The target is a DUF4440 domain-containing protein.

Target sequence: METDNDKLQVLEVTRQLTLLLMIYKNVVEMNKILDPSFTLTHITGYVQSKEEWFSDIESERMKYYSCTEIKASVKIDGDKAIFVGQNLLDAQIWGTRNNWRLQQTMHLEKRNGKWIILKSVATTF

Starting binder sequence: MEKNYLTKEAIKETAKYLFEAAKAGDEKKVEAISKLLIMYISEENKELVKENIKKGYEILEKAKNQ

Folding the sequences together gives this model.
Amino acid sequence: METDNDKLQVLEVTRQLTLLLMIYKNVVEMNKILDPSFTLTHITGYVQSKEEWFSDIESERMKYYSCTEIKASVKIDGDKAIFVGQNLLDAQIWGTRNNWRLQQTMHLEKRNGKWIILKSVATTF
Amino acid sequence: MEKNYLTKEAIKETAKYLFEAAKAGDEKKVEAISKLLIMYISEENKELVKENIKKGYEILEKAKNQ
Repeated sequence: METDNDKLQVLEVTRQLTLLLMIYKNVVEMNKILDPSFTLTHITGYVQSKEEWFSDIESERMKYYSCTEIKASVKIDGDKAIFVGQNLLDAQIWGTRNNWRLQQTMHLEKRNGKWIILKSVATTF
Repeated sequence: MEKNYLTKEAIKETAKYLFEAAKAGDEKKVEAISKLLIMYISEENKELVKENIKKGYEILEKAKNQ
């Protein structure tokens, strides 16, 4: 079914971001799957622009070492999708190295046959 | 518990970024880093974190008045 294929595509792109691209600091490939106005909301409520987030990654003010996925779900509504993932993330965030338990809620939109991530909101679980 | 509490070394490293943001007058970032320290603090280190946060806000106030 088309909706089931869309769920797989959304899972693929969100997992590519969290399990691969962030860990290898590949901001060039990240930029291809993130909206021009993408924002990241941290568990503190701080909202980062894509440009600030990439700067923090490049400077290693934010550095991602590994990510273990616990749960993932996707809801599709036409050309829009919501991904919710719960991960165990080994990362340094603004000087703080920790094993973070993060729930990431991502909003996506399908554009020209490809799913683009519009924003990500992190909470704890 | 589900969290790993910060070591003293991690608190010191995070405090550097807190003071950097404060010197830049970046109130939102000072608040964000302070919240992060509070979220992951053990009872043993509460006073150290309180002192660093207080110092961060003092630096911020000076930067805003410059």

The structures here are computed, and everything said about binding is predicted from them rather than measured.

Problem: The starting binder receives N to H at position 4, T to I at position 14 and L to P at position 36. How does it fare?

Solution: Predicted affinity decreases, and the starting design stays. Originally, the backbone of binder loop residue N4 hydrogen-bonds to target N98, T14 in helix 1 bonds to target T96, and L36 in helix 2 rests against target T44 and W100. The mutant cannot be placed reliably. Proline may disrupt the helix, and isoleucine lacks threonine's hydroxyl, but no single mutation can be blamed.

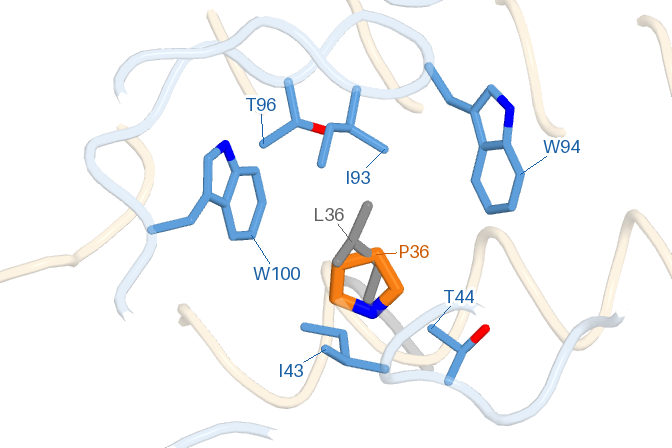
L to P at position 36, overlaid on the earlier pose, with the old side chain gray, the new one orange and target residues, including T44 and W100, blue. Each close-up shows one of several predicted models, with close polar atoms joined by dashes; the description keeps to bonds found in a majority of the models.

Problem: What if the starting binder instead takes E to D at position 13, K to R at position 35 and Y to S at position 40?

Solution: The combination is predicted to be neutral and is not kept. Beforehand, binder E13 touches target G95, K35 meets target T44, and Y40 lies against target I43 and W100. The new pose is too uncertain for contacts to explain the result.

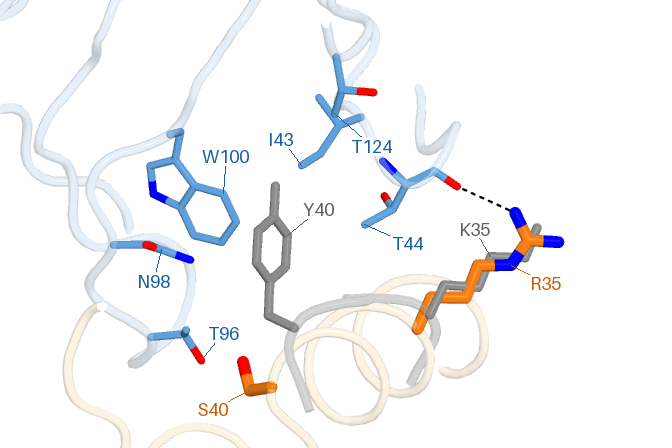
Y to S at position 40 and K to R at position 35, with target I43, T44 and W100.

Problem: What follows from A to D at position 10, Y to H at position 17 and L to F at position 36 in the starting binder?

Solution: A large predicted gain makes this the best design so far, and all three mutations carry forward. In binder helix 1, A10 only grazes target G95, whereas D10 rests on target T96. Binder Y17 contacts target R61, W94 and G95, while its replacement lies against W94 and hydrogen-bonds to the G95 backbone. In helix 2, F36 keeps leucine's contact with target W100 and trades T44 for W94 and T96, plausibly because a ring suits these tryptophans. Elsewhere, binder K3 replaces N4 in bonding to target N98. The credit cannot be divided from this design alone.

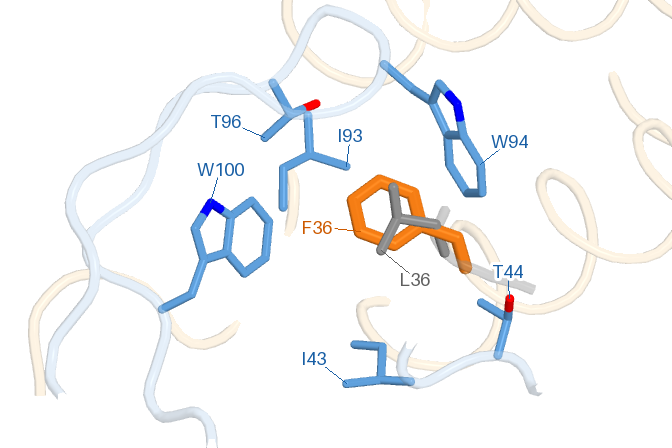
L to F at position 36, with target W94, T96 and W100.

Problem: Does I to K at position 38, in binder helix 2, affect the best design so far?

Solution: Predicted affinity is essentially unchanged, and isoleucine stays. Neither side chain makes lasting contact with the target, which probably explains why adding a charge matters so little.

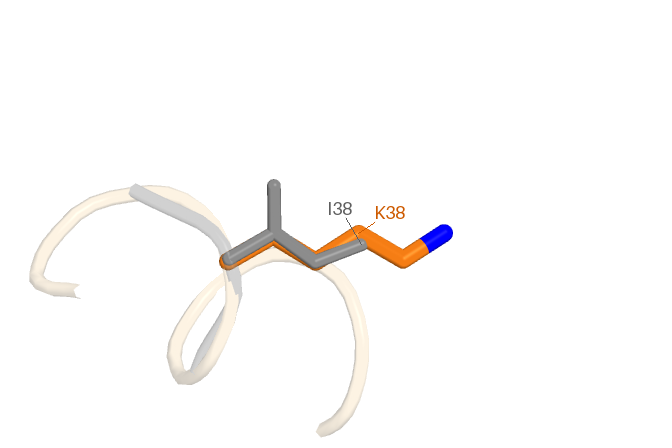
I to K at position 38, with no target residue near enough to draw.

Problem: Further along that helix, what does Y to V at position 40 do?

Solution: It is predicted to weaken binding greatly and is dropped. Binder Y40 covers the hydrophobic target residues I43 and W100, while the valine design has no dependable pose. Short, branched valine probably cannot span this surface, and it is also a poor helix former.

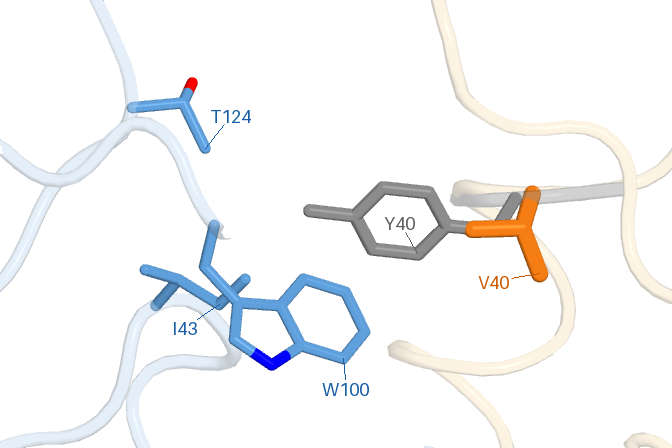
Y to V at position 40, overlaid on the earlier pose, with target I43, W100 and T124.

Problem: How does the binder respond to Y to K at position 40?

Solution: The predicted effect is strongly negative, so tyrosine remains. Lysine loses target I43 and only brushes W100, suggesting that a flexible, charged chain cannot replace a broad ring in this pose. Serine here was part of a neutral combination, but in the starting binder and with an uncertain pose.

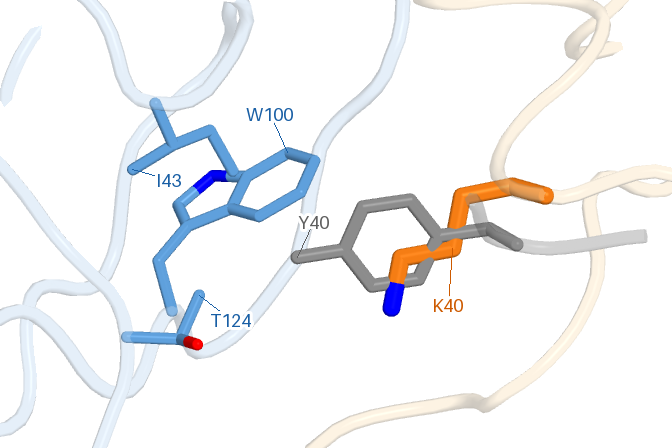
Y to K at position 40, with target I43, W100 and T124.

Problem: In binder helix 1, what is the effect of H to Q at position 17?

Solution: The mutation is predicted to be deleterious and is set aside. Glutamine lies against target R61 and W94 but lacks histidine's hydrogen bond to the target G95 backbone. Packing alone seems not to make up for that bond.

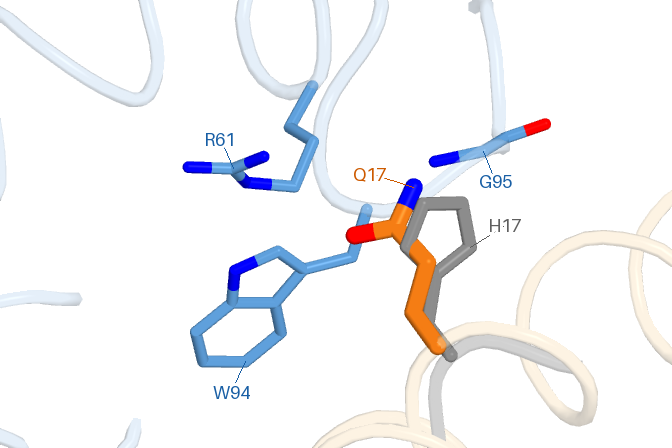
H to Q at position 17, with target R61, W94 and G95.

Problem: What happens with K to R at position 29, in binder helix 2?

Solution: Predicted affinity increases, and R29 joins the best design so far. Lysine touches target Y46 and forms a salt bridge with target E52. Arginine gives up the Y46 contact in this model but pairs with both E52 and D56 on the target helix. Its broad guanidinium group probably spans these acids better, although either residue sits near the like charge of target R61.

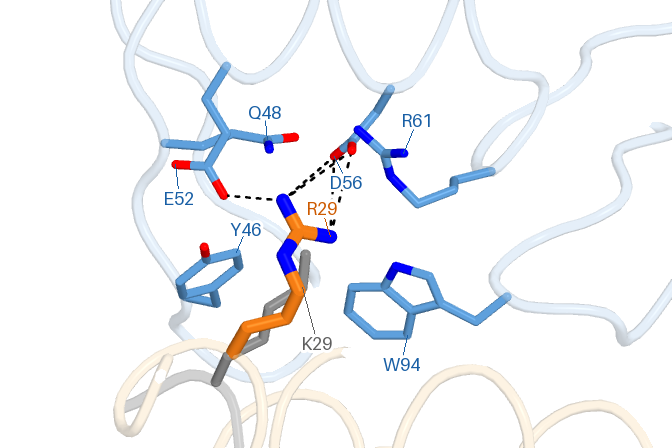
K to R at position 29, with target Y46, E52, D56 and R61.

Problem: Does E to N at position 2, in the binder's N-terminal loop, make a difference?

Solution: The predicted effect is negligible, and glutamate stays. Binder E2 leans on target R101, whereas asparagine only skims target N98 and N99. A new backbone hydrogen bond between binder M1 and target N99 may offset the lost contact.

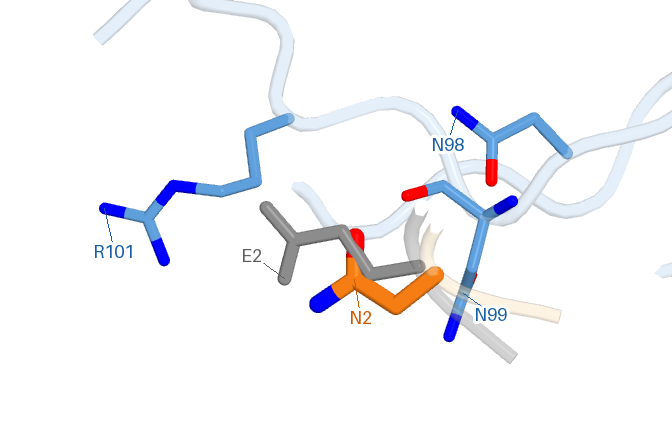
E to N at position 2, with target N98, N99 and R101.

Problem: What comes of F to N at position 36, in binder helix 2?

Solution: The predicted loss is large, so phenylalanine is retained. Its ring nestles against target W94, T96 and W100, while the asparagine design cannot be positioned with confidence. A small polar amide is probably a poor match for this largely aromatic patch.

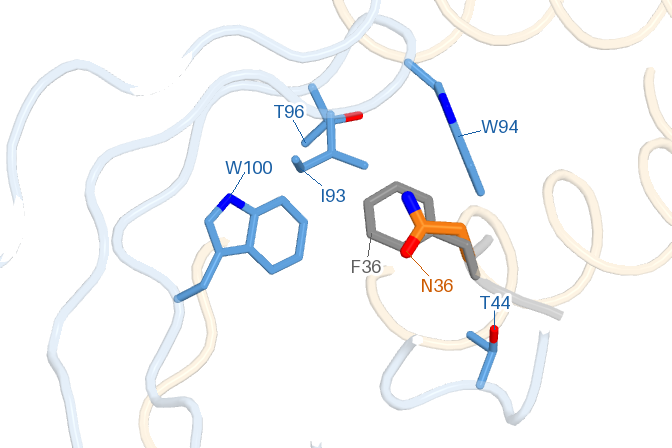
F to N at position 36, with target W94, T96 and W100.

Problem: How does E to W at position 13, in binder helix 1, turn out?

Solution: Predicted affinity decreases sharply, and glutamate is kept. Both side chains lie against target G95, and binder R29 even gains contact with target Y46, so the contacts do not explain the result.

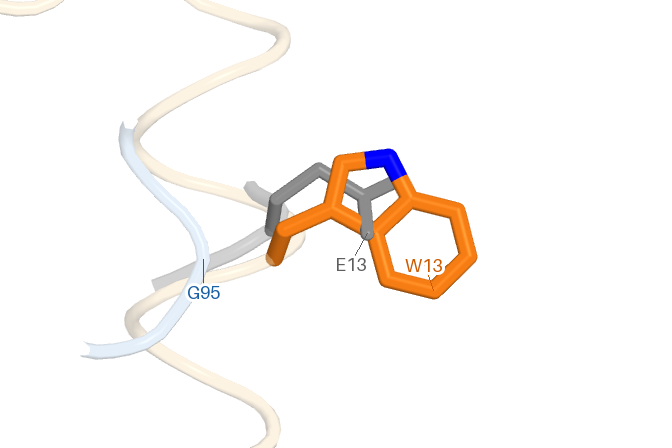
E to W at position 13, with target G95.

Problem: In the same helix, what does D to G at position 10 do?

Solution: It is predicted to be highly deleterious and is discarded. Aspartate rests against target T96, while glycine hydrogen-bonds to it through the backbone. Binder N4 gains a bond to target N98, but K3 loses its bonds to target R97 and N98, and E2 leaves target R101. Glycine's flexibility may loosen the helix and shift the neighbouring loop.

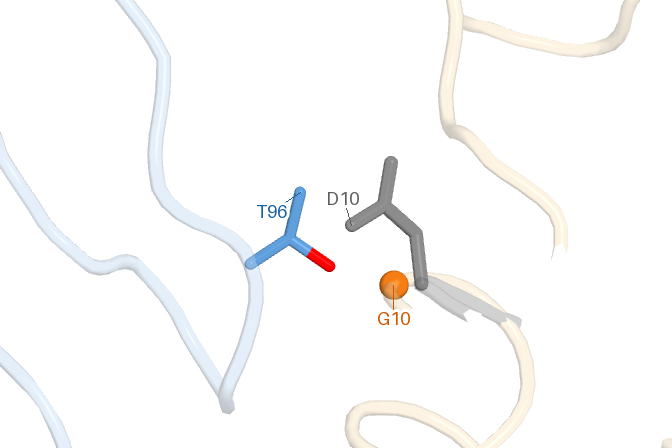
D to G at position 10, with target T96.

Problem: What about E to L at position 2, in the binder's loop?

Solution: This is predicted to be neutral and is not adopted. Leucine touches target R101 as glutamate does, suggesting that a negative charge is not essential here. Binder M1 gains a backbone bond to target N99, while binder T14 stops packing against target W94.

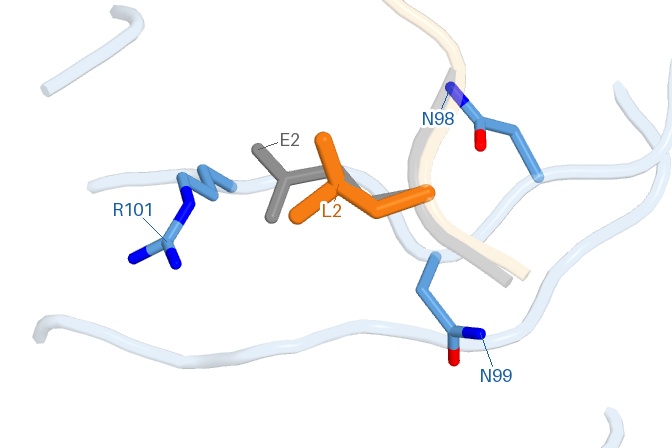
E to L at position 2, with target N98, N99 and R101.

Problem: The binder takes E to Q at position 13, T to Q at position 14 and F to Y at position 36. What is their joint effect?

Solution: Together they are predicted to weaken binding greatly, and none is kept. Beforehand, binder E13 touches target G95, T14 hydrogen-bonds to target T96 and the W94 backbone, and F36 sits against the target tryptophans. No reliable pose emerges afterwards. Glutamine may be too long to reproduce threonine's bonds, or tyrosine's hydroxyl may be hard to bury, but the causes cannot be separated.

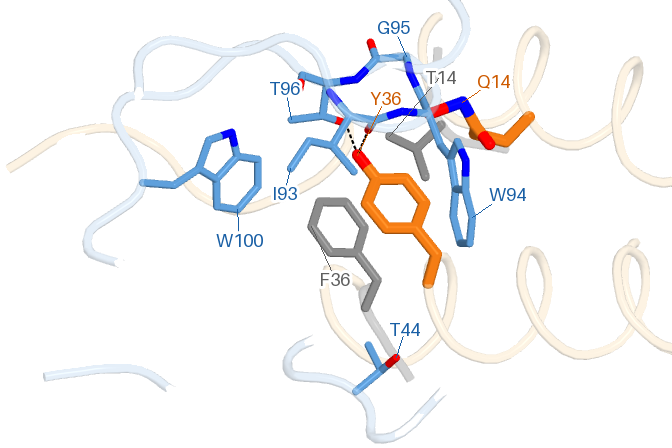
F to Y at position 36 and T to Q at position 14, with target W94, G95, T96 and W100.

Problem: How does L to M at position 6, in the binder's loop, fare?

Solution: It is predicted to strengthen binding and becomes part of the best design so far. Both residues contact target T96. Elsewhere, binder A32 gains target W94, F36 trades target T96 for T44, and T14 loses its packing against target W94. Flexible methionine may let the interface settle differently, though the local contact offers no clear explanation.

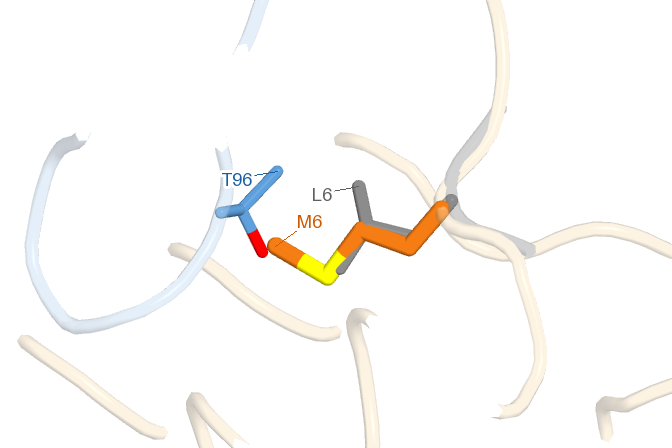
L to M at position 6, with target T96.

Problem: In that same loop, what follows from K to Y at position 3?

Solution: The predicted effect is negative, so lysine stays. Binder K3 hydrogen-bonds to the target R97 backbone, lies against target N98 and bonds to it through its own backbone. Tyrosine makes no stable contact, and binder E2 also loses target R101. Lysine appears to help tether the loop to this target strand.

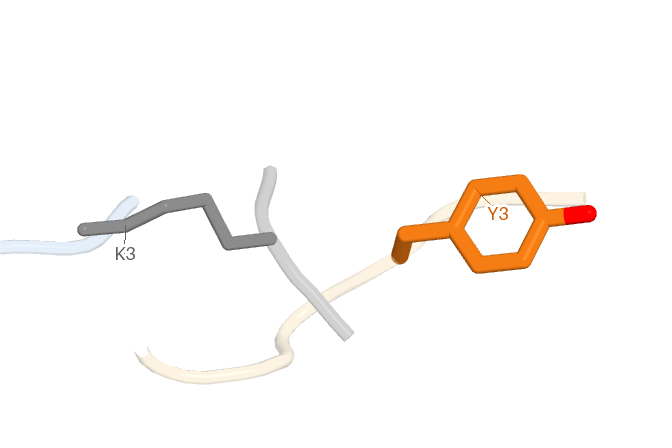
K to Y at position 3, with the old binder overlaid on the new pose and no target residue near enough to draw.

Problem: What does H to N at position 17 do in binder helix 1?

Solution: Predicted affinity holds about level, and histidine remains. Histidine contacts target R61 and W94 and bonds to the G95 backbone, whereas asparagine touches W94 and bonds to that residue's backbone instead. Taken with the glutamine result, this suggests that a hydrogen bond to the target loop's backbone matters more than a ring.

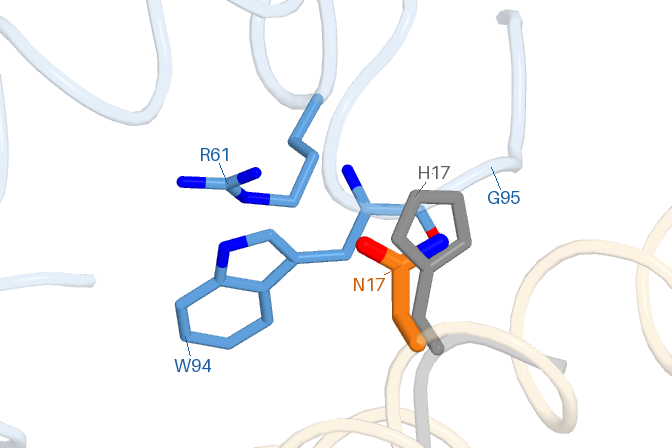
H to N at position 17, with target R61, W94 and G95.

Problem: F to L at position 36 restores the binder's starting residue. With what result?

Solution: There is a predicted loss, and phenylalanine stays. In the best design so far, its ring reaches target H42, T44, I93, W94 and W100, while leucine reaches only T44 and W100. This isolates a benefit of phenylalanine, probably from filling the site more completely.

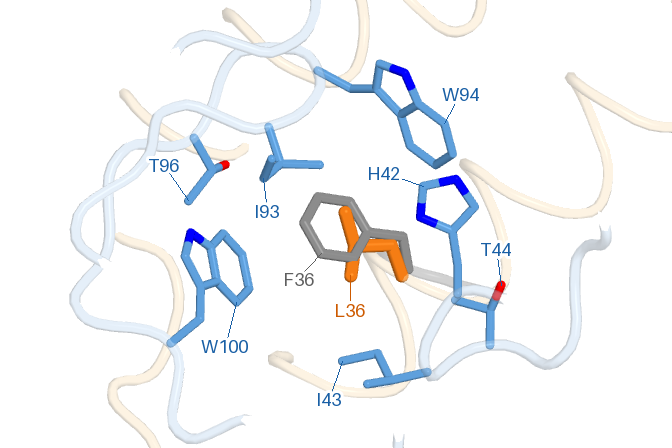
F to L at position 36, with target H42, T44, I93, W94 and W100.

Problem: How does I to V at position 33, in binder helix 2, compare?

Solution: It is predicted to be neutral, and isoleucine is retained. Both side chains rest against target W94, so the extra methyl group seems dispensable.

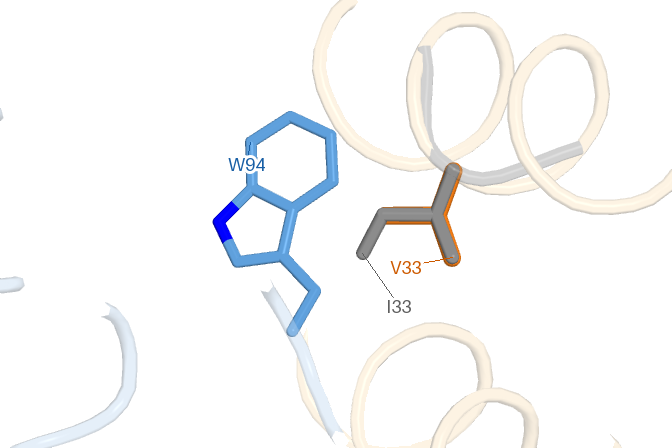
I to V at position 33, with target W94.

The best design overall is: MEKNYMTKEDIKETAKHLFEAAKAGDEKRVEAISKFLIMYISEENKELVKENIKKGYEILEKAKNQ

It carries L to M at position 6, A to D at position 10, Y to H at position 17, K to R at position 29 and L to F at position 36. Its predicted gain over the start is large, and its interface is modelled with confidence.

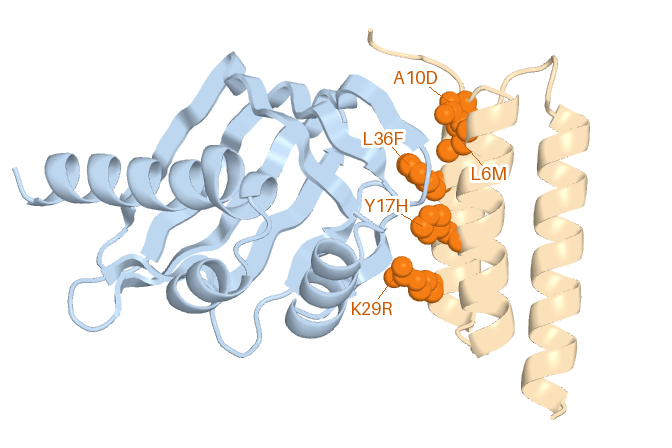
The final complex, with the target pale blue, the binder pale orange and the side chains that differ from the start as orange spheres.

The predictions favor a binder that covers the target's hydrophobic surface around I43, W94 and W100 with phenylalanine at position 36 and tyrosine at 40, supported by isoleucine or valine at 33. Along target W94 to T96, they favor hydrogen bonds from binder T14 and from histidine or asparagine at 17, with methionine at 6 and aspartate at 10 alongside. Arginine at binder position 29 suits target E52 and D56, and lysine at 3 suits the target strand at R97 and N98.

Binder positions 2 and 38 tolerate the replacements tried. The predictions disfavor leucine or asparagine at 36, valine or lysine at 40, glutamine at 17, tryptophan at 13, glycine at 10 and tyrosine at 3.